The target is an Fe-S metabolism associated domain-containing protein from Actinomycetes.

Target sequence: MTVLPHDPSSDTPHLPEALLELVQDLADLSPTERMDLLTELADELPPPPPQLAGDPGFERVEECQSPVNVLAQVRDETVSMHVEAPPSATATRALAAILREGVDGEPVAAVLALPADLPLRLGLEGTVSPLRLGGMAGMLARVQRQVRTATR

Starting minibinder sequence: LAEILAKFSKKELEKMARDGYRIYFKLYVFKRKYSKKLSEEEKKEIREILKEIAEIAEAIWNAAYLQ

Computed backbone of the complex, before any changes:
Amino acid sequence: MTVLPHDPSSDTPHLPEALLELVQDLADLSPTERMDLLTELADELPPPPPQLAGDPGFERVEECQSPVNVLAQVRDETVSMHVEAPPSATATRALAAILREGVDGEPVAAVLALPADLPLRLGLEGTVSPLRLGGMAGMLARVQRQVRTATR
Amino acid sequence: LAEILAKFSKKELEKMARDGYRIYFKLYVFKRKYSKKLSEEEKKEIREILKEIAEIAEAIWNAAYLQ
Repeated sequence: MTVLPHDPSSDTPHLPEALLELVQDLADLSPTERMDLLTELADELPPPPPQLAGDPGFERVEECQSPVNVLAQVRDETVSMHVEAPPSATATRALAAILREGVDGEPVAAVLALPADLPLRLGLEGTVSPLRLGGMAGMLARVQRQVRTATR
Repeated sequence: LAEILAKFSKKELEKMARDGYRIYFKLYVFKRKYSKKLSEEEKKEIREILKEIAEIAEAIWNAAYLQ
């Protein structure tokens, strides 16, 4: 009785409003328009600040086919997220940018509440391949672990 | 595998890719949920199975969306 296989509990770990809006925006677009939006998101992914270059806290995301590293930092219970990714890794960069919408500048509690299967909930399976979405899951897992470590 | 996949319609391939995806994330969530109870060897085995699932799902996805 306490555990049903239906989706009533999918509402408990709510997605941030910015991600819900992005999901809706993507759903309303044609396949070509979706790819254009993803390319724009990839181009807008900021590089890490120069003072973080080579920071030993950057962690390789082995699920990504490209050399992608992530660093999460906590200051005043607020998370910052930084990503190193090749300029040519458009899909991965777009997914990192989407993940940052739900992580960067957010409270620790909100970041830790993000579901492990977040990539599945974004409705991107027709636009982004399974390996890329697995890479996004790997990015999230490492960000959450780093946040936990930083908050002990 | 490409020759076999070429015999399916685009809609069939899309469903197969989506199903592979859901299986991947079910196992991924299981591994994270039970990580304290799994040995390092068991976690490694699960990561290898996840990689195999992802590779098969990727091939199906490519057949559906790339050719």

All structures and binding effects described here come from computation, and none has been measured.

What does p.Phe25Asn, in the binder's second helix, do to the strength of the complex?

Prediction: It weakens it. A large aromatic ring gives way to a small polar amide, which offers less hydrophobic surface to bury. Neither the starting design nor the mutant can be placed reliably on the target, so no particular contact explains the loss. The starting design remains the parent, the design on which the next change is made.

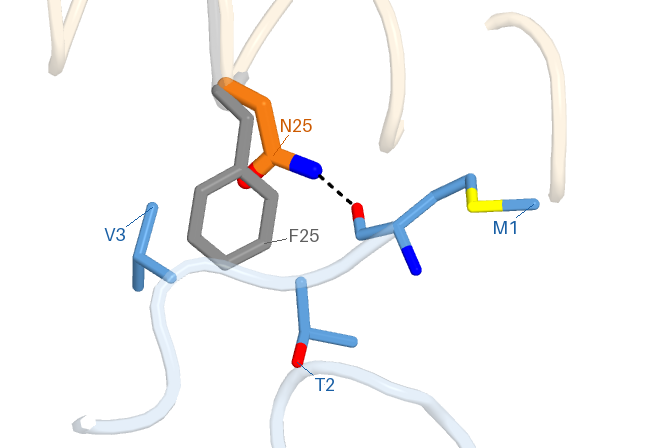
The p.Phe25Asn site near target Met1, Thr2 and Val3, with the parent laid onto the mutant's pose, the old side chain gray, the new one orange and target residues blue. Only one of the repeated predictions is pictured each time, with dashes for its possible hydrogen bonds; the text counts only contacts that most of the models share.

How does the p.Tyr24Leu mutant bind the target compared with the parent?

Prediction: It binds more weakly, and the change is dropped. Leucine keeps this second-helix position hydrophobic but gives up the ring and hydroxyl. With the binding geometry still uncertain, it is unclear which matters.

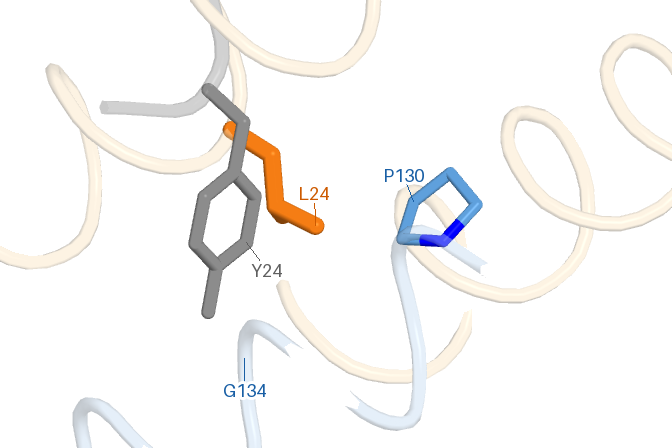
The p.Tyr24Leu change beside target Pro130 and Gly134.

Does the p.Tyr28Trp mutant hold onto the target as well as the parent does?

Prediction: No, it holds on less well. Tryptophan puts a larger ring system on the second helix and removes a hydroxyl. No dependable pose emerges to explain the result, and Tyr28 stays.

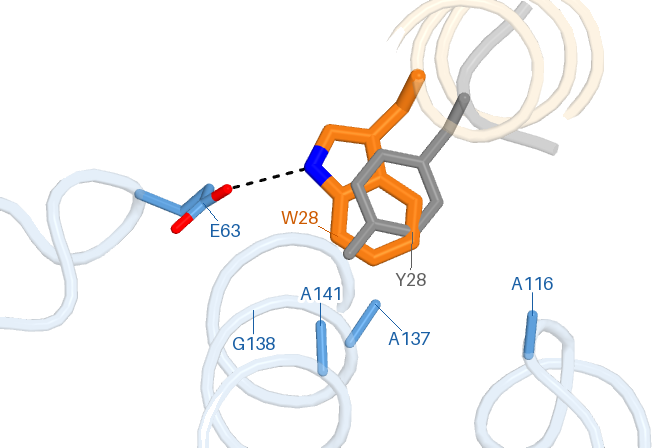
The p.Tyr28Trp change with target Ala116, Ala137 and Ala141.

Does p.Arg18Ser + p.Ala54Ile + p.Ala57Phe outperform the parent in binding the target?

Prediction: No, performance is about on par. The mutant does take up a defined position. On its third helix, Ile54 rests against target Pro130 and Leu131, while Phe57 only grazes that proline. On its second helix, Ser18 hardly reaches target Glu125. The separate effects cannot be told apart here, and the combination is not kept.

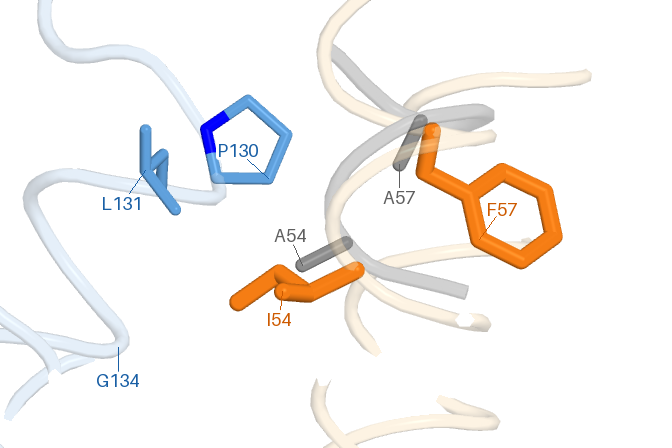
The p.Ala54Ile and p.Ala57Phe changes near target Pro130, Leu131 and Gly134.

How does predicted affinity respond to p.Glu58Leu?

Prediction: It falls. This third-helix position trades a carboxylate for a hydrocarbon side chain that cannot form hydrogen bonds. That may point to a polar role, though neither design has a pose firm enough to show one. Glu58 is retained.

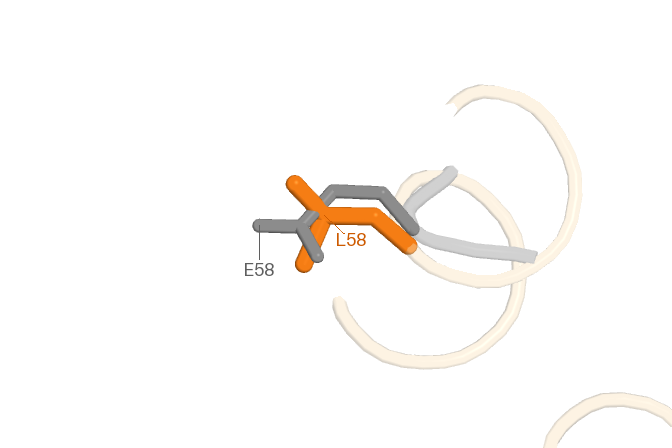
The p.Glu58Leu site, with the parent laid onto the mutant's pose and no target residue close enough to draw.

What does p.Tyr21Phe do to the strength of the complex?

Prediction: It weakens it, so the parent stands. Only a hydroxyl is removed from this second-helix residue, suggesting that the group is useful when a ring sits here. The uncertain poses cannot identify its partner.

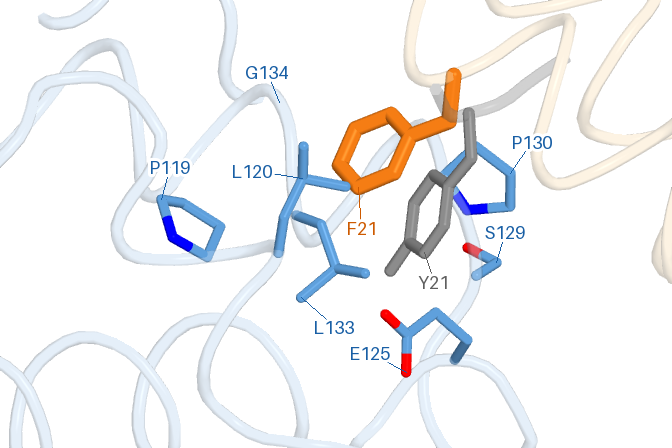
The p.Tyr21Phe change among target Leu120, Glu125, Pro130 and Leu133.

How does a mutant carrying p.Ala54Ile alone bind compared with the parent?

Prediction: It binds far more tightly and becomes the new parent. The binder now has a well-defined pose, with Ile54 against target Pro130 and Leu131. A branched hydrophobic side chain probably covers this nonpolar patch better than alanine's methyl group can. The earlier triple mutant included the same change without gaining, so p.Arg18Ser, p.Ala57Phe or both apparently cancel its benefit.

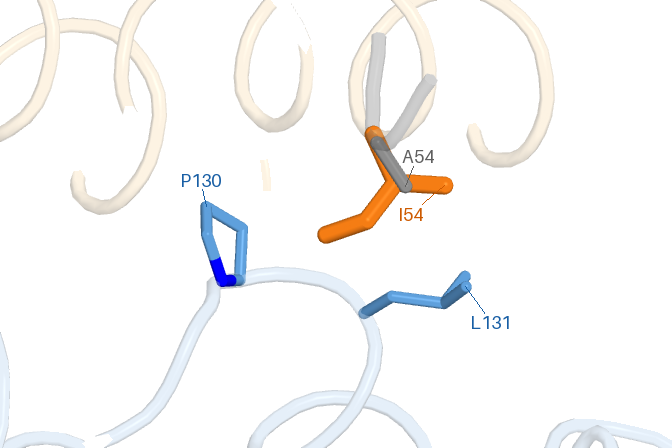
The p.Ala54Ile change beside target Pro130 and Leu131.

Does the p.Arg22His mutant hold onto the target as well as this parent does?

Prediction: No, it holds on less well. Arg22, on the second helix, has no consistent partner, whereas His22 meets target Leu120, and binder Glu58 gains a salt bridge to target Arg132. However, binder Tyr21 loses its hydrogen bond to the backbone of target Glu125 and its packing against Ser129. Those losses may outweigh the gains, and Arg22 stays.

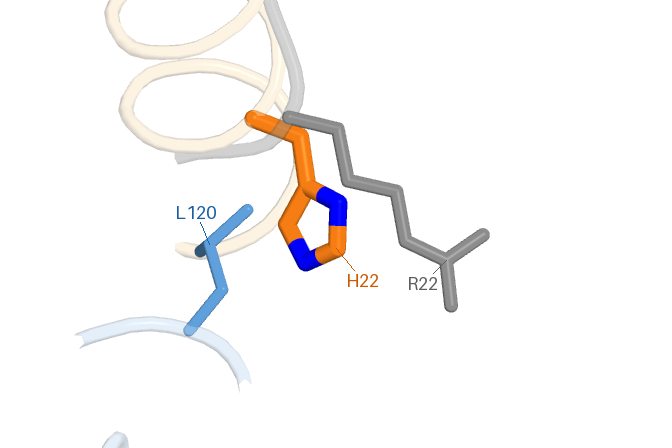
The p.Arg22His change next to target Leu120.

Is it fair to say that p.Tyr28His + p.Ala57Glu + p.Glu58Asp outperforms the parent?

Prediction: No, it underperforms by a wide margin and is discarded. In the parent, Tyr28 lies against target Ala116 and Ala137, Ala57 touches target Pro130, and Glu58 hydrogen-bonds to target Ser129 and the Leu131 backbone. The mutant has no settled pose. Shortening two side chains and placing a charge beside a nonpolar proline could each contribute.

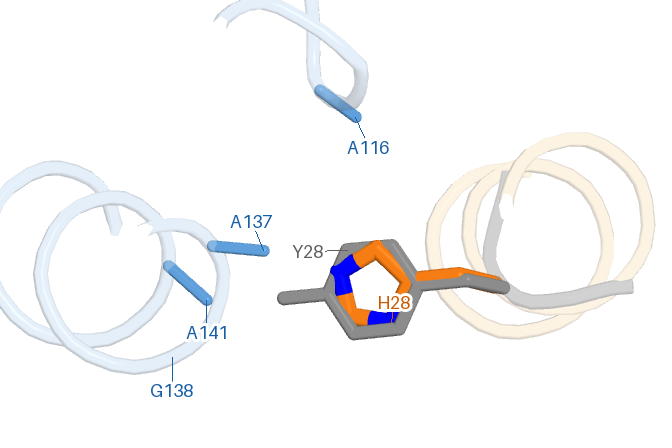
The p.Tyr28His change near target Ala116, Ala137 and Ala141, with the mutant laid onto the parent's pose.

What happens to predicted affinity with p.Tyr28Lys + p.Arg32Phe + p.Trp61Tyr?

Prediction: It falls sharply, and the parent is unchanged. Alongside Tyr28, the parent's Arg32 contacts target Ala116 and Ala141 and hydrogen-bonds to Gln144. Its Trp61, on the third helix, spreads across target Thr127 to Pro130. With all three replaced, the binder no longer docks reliably, and no single change can be blamed.

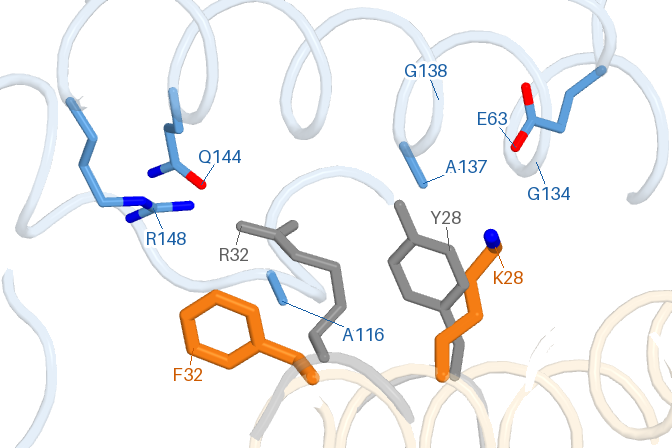
The p.Tyr28Lys and p.Arg32Phe changes near target Ala116, Ala137, Gln144 and Arg148, with the mutant laid onto the parent's pose.

What does p.Trp61Tyr by itself do to the strength of the complex?

Prediction: It weakens it greatly. Binder Trp61 donates a hydrogen bond to the backbone of target Glu125 and covers Thr127, Val128, Ser129 and Pro130. With tyrosine, the pose becomes uncertain. In this parent's surroundings, the smaller ring seems unable to replace those interactions, and the mutant is set aside.

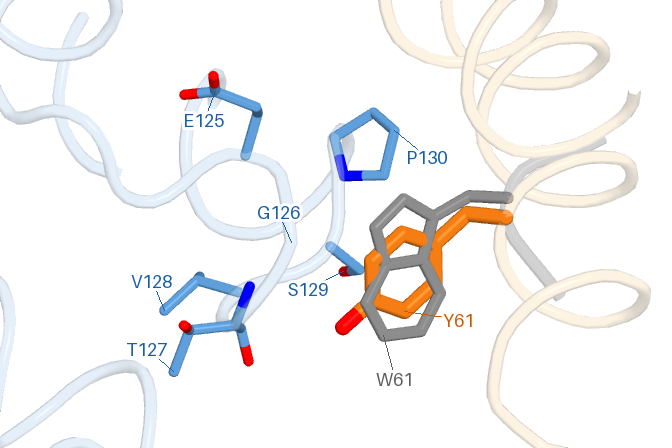
The p.Trp61Tyr change along target Glu125 to Pro130.

How does a mutant with only p.Tyr28His bind compared with the parent?

Prediction: It binds more weakly. Histidine still touches target Ala116 and Ala137 but lacks tyrosine's hydrogen bond to the Ala137 backbone, probably because it cannot reach as far. The loss is smaller than in the triple mutant containing this change. Tyr28 is kept.

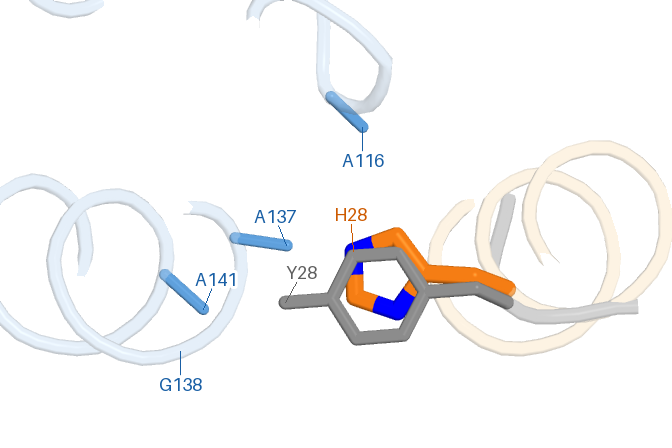
The p.Tyr28His change with target Ala116, Ala137, Gly138 and Ala141.

Does the p.Glu58Asp mutant hold onto the target as well as the parent does?

Prediction: No, it holds on far less well and is not kept. Binder Glu58 hydrogen-bonds to target Ser129 and the backbone of Leu131, and also leans on that leucine. This is the start of a target helix, where exposed backbone NH groups suit a carboxylate. Aspartate has the same charge but is one carbon shorter, and the defined pose disappears, suggesting that reach matters.

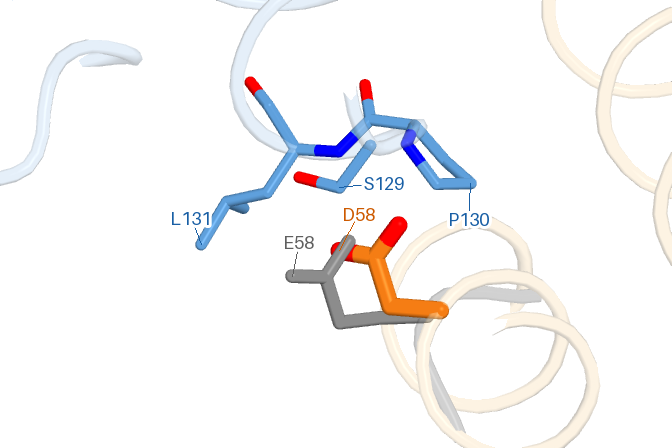
The p.Glu58Asp change near target Ser129, Pro130 and Leu131, with the mutant laid onto the parent's pose.

Does p.Glu58Asn outperform the parent in binding the target?

Prediction: No, it underperforms severely, with no reliable pose. Asparagine can form hydrogen bonds, but it is short and neutral. Together with the leucine and aspartate results, this suggests that target Ser129 and Leu131 are best met by a carboxylate at glutamate's length. Glu58 stays.

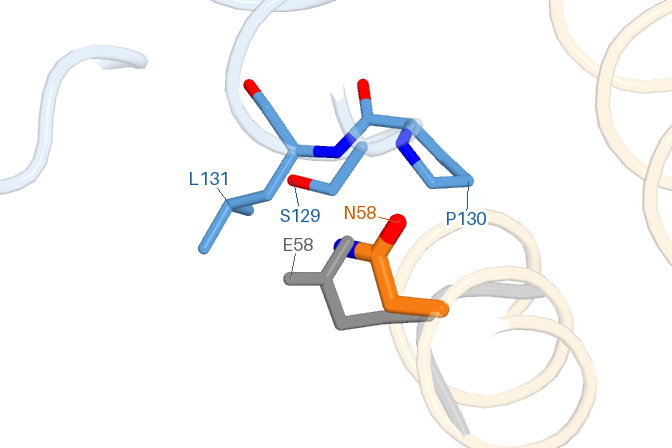
The p.Glu58Asn change near target Ser129, Pro130 and Leu131, with the mutant laid onto the parent's pose.

How does predicted affinity respond to p.Tyr21Thr + p.Tyr24Trp + p.Trp61Tyr?

Prediction: It rises sharply, and this mutant becomes the parent, with Ile54 carried along. Binder Tyr21 lies against target Leu120, Glu125, Ser129, Pro130 and Leu133 and hydrogen-bonds to the Glu125 and Val128 backbone. Its replacement, Thr21, only brushes Glu125, Pro130 and Leu133. Binder Trp24 keeps tyrosine's contact with target Gly134 and extends to Ala137, small residues that leave room for a broad ring.

Binder Tyr61 still covers target Val128 to Pro130 but gives up Thr127 and the hydrogen bond to Glu125. Elsewhere, binder Arg18 and Arg22 now meet target Glu125, Arg22 also reaches target Leu120, and binder Tyr65 leaves target Gly126.

Smaller residues at binder positions 21 and 61 may let the helices settle differently, though no one change can take the credit. Since p.Trp61Tyr is very costly alone, its effect evidently depends on the changes that accompany it.

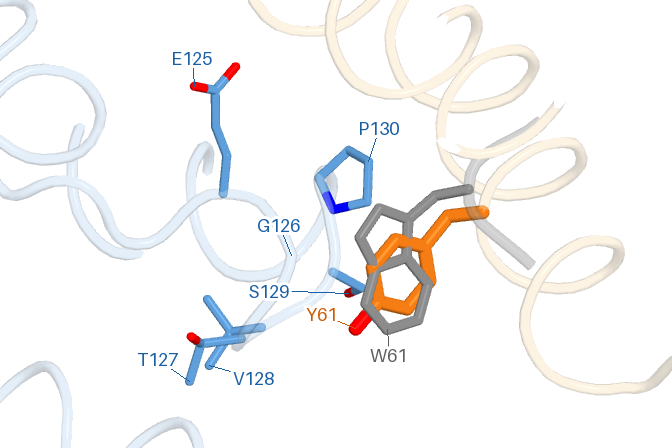
The p.Trp61Tyr change with target Glu125, Val128, Ser129 and Pro130.

What does p.Ile54Val do to the strength of the complex?

Prediction: Nothing notable. Valine is one carbon smaller but still branched and hydrophobic, and it touches the same target residues, Pro130 and Leu131. Either side chain seems sufficient for this patch. With no clear gain, the parent keeps Ile54.

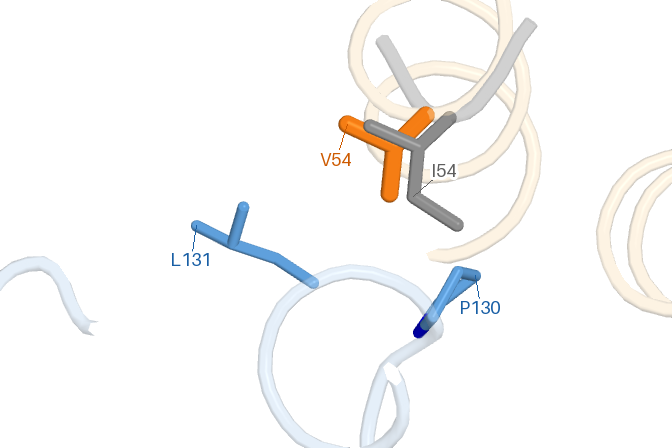
The p.Ile54Val change beside target Pro130 and Leu131.

How does the p.Ile54Arg mutant bind compared with the parent?

Prediction: It binds far more weakly and is discarded. Once arginine replaces the isoleucine on target Pro130 and Leu131, the binder cannot be placed with confidence. A long, charged side chain is probably a poor match for that nonpolar surface. The alanine, valine and isoleucine results likewise point to moderate hydrophobic bulk.

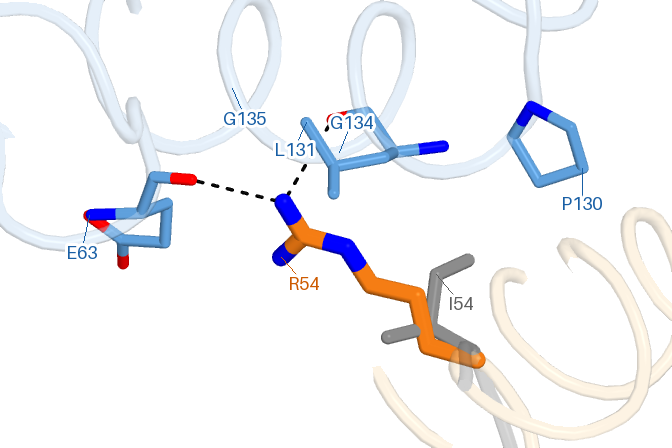
The p.Ile54Arg change with target Glu63, Pro130, Leu131 and Gly134.

Does the p.Phe25His mutant hold onto the target as well as the parent does?

Prediction: No, it holds on much less well. Binder Phe25 nestles among target Asp117, Pro119, Leu120, Leu133 and Ala137, and histidine loses touch with Asp117 and Ala137. Binder Tyr28 also loses its contact with target Ala116 and its hydrogen bond to Ala137, while binder Arg22 no longer rests on target Glu125.

New contacts, from binder Thr21 to target Pro130 and from binder Trp24 and Tyr28 to target Glu63, do not compensate. As with asparagine earlier, a smaller, more polar residue seems ill suited to this largely hydrophobic site. Phe25 stays.

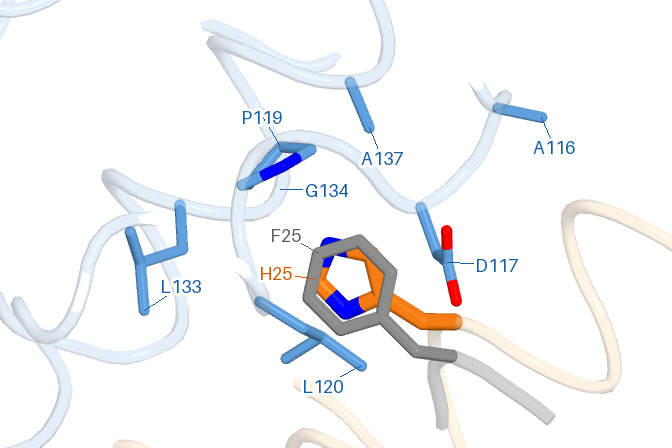
The p.Phe25His change among target Asp117, Pro119, Leu120, Leu133 and Ala137.

Is it fair to say that p.Thr21His outperforms the parent?

Prediction: No, it underperforms greatly and loses its defined pose, so Thr21 remains. Threonine's faint contacts with target Glu125, Pro130 and Leu133 do not explain so large an effect. Histidine may fit poorly in the rearranged interface, but size alone is a doubtful explanation, since the earlier parent accommodates tyrosine here.

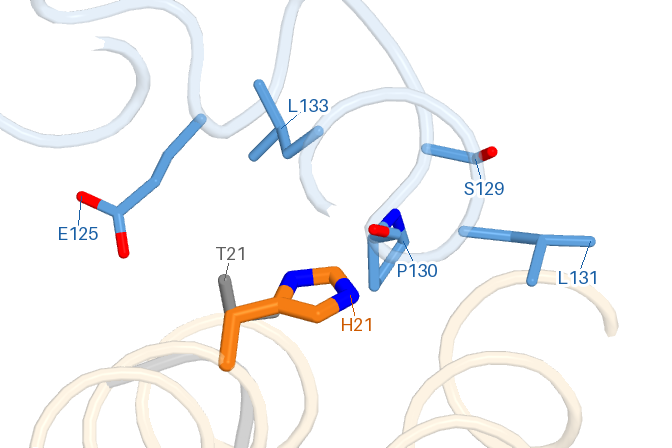
The p.Thr21His change near target Glu125, Pro130 and Leu133, with the mutant laid onto the parent's pose.

The best design overall carries p.Tyr21Thr + p.Tyr24Trp + p.Ala54Ile + p.Trp61Tyr. It is predicted to bind far better than the starting design, through a confidently modelled interface.

Final sequence: LAEILAKFSKKELEKMARDGTRIWFKLYVFKRKYSKKLSEEEKKEIREILKEIIEIAEAIYNAAYLQ

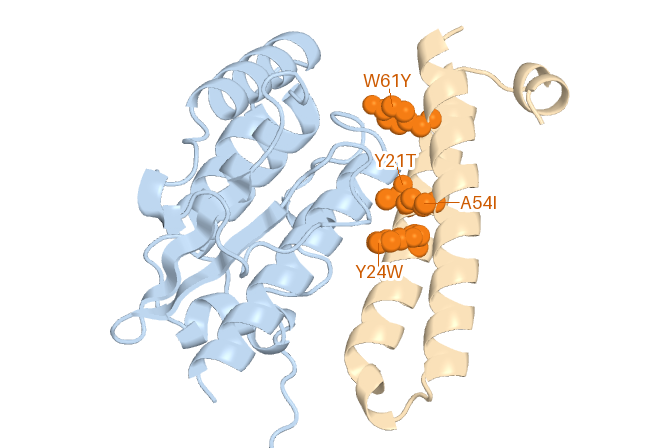
The whole final complex, with the target pale blue, the binder pale orange and side chains that differ from the start as orange spheres.

Against this target, the predictions favor two binder helices working together. On the third helix, they favor isoleucine or valine at position 54 to cover target Pro130 and Leu131, and glutamate at 58 to reach target Ser129 and the Leu131 backbone. Binder Ala57 and an aromatic residue at 61 complete the packing around target Pro130.

On the second helix, they favor phenylalanine at 25 for the hydrophobic site around target Leu120 and Leu133, and tyrosine at 28 to hydrogen-bond to the backbone of target Ala137. Binder Trp24, lying over target Gly134 and Ala137, is favored as a set with binder Thr21 and Tyr61. In the final model, binder Arg22 forms a salt bridge with target Glu125 and binder Arg32 hydrogen-bonds to target Gln144, although Arg32 also sits near the like charge of target Arg148.

The predictions argue against smaller polar residues at binder position 25, histidine or tryptophan at 28, alanine or arginine at 54, shorter or uncharged residues at 58, histidine at 21 or 22, and tyrosine at 61 without its companion changes.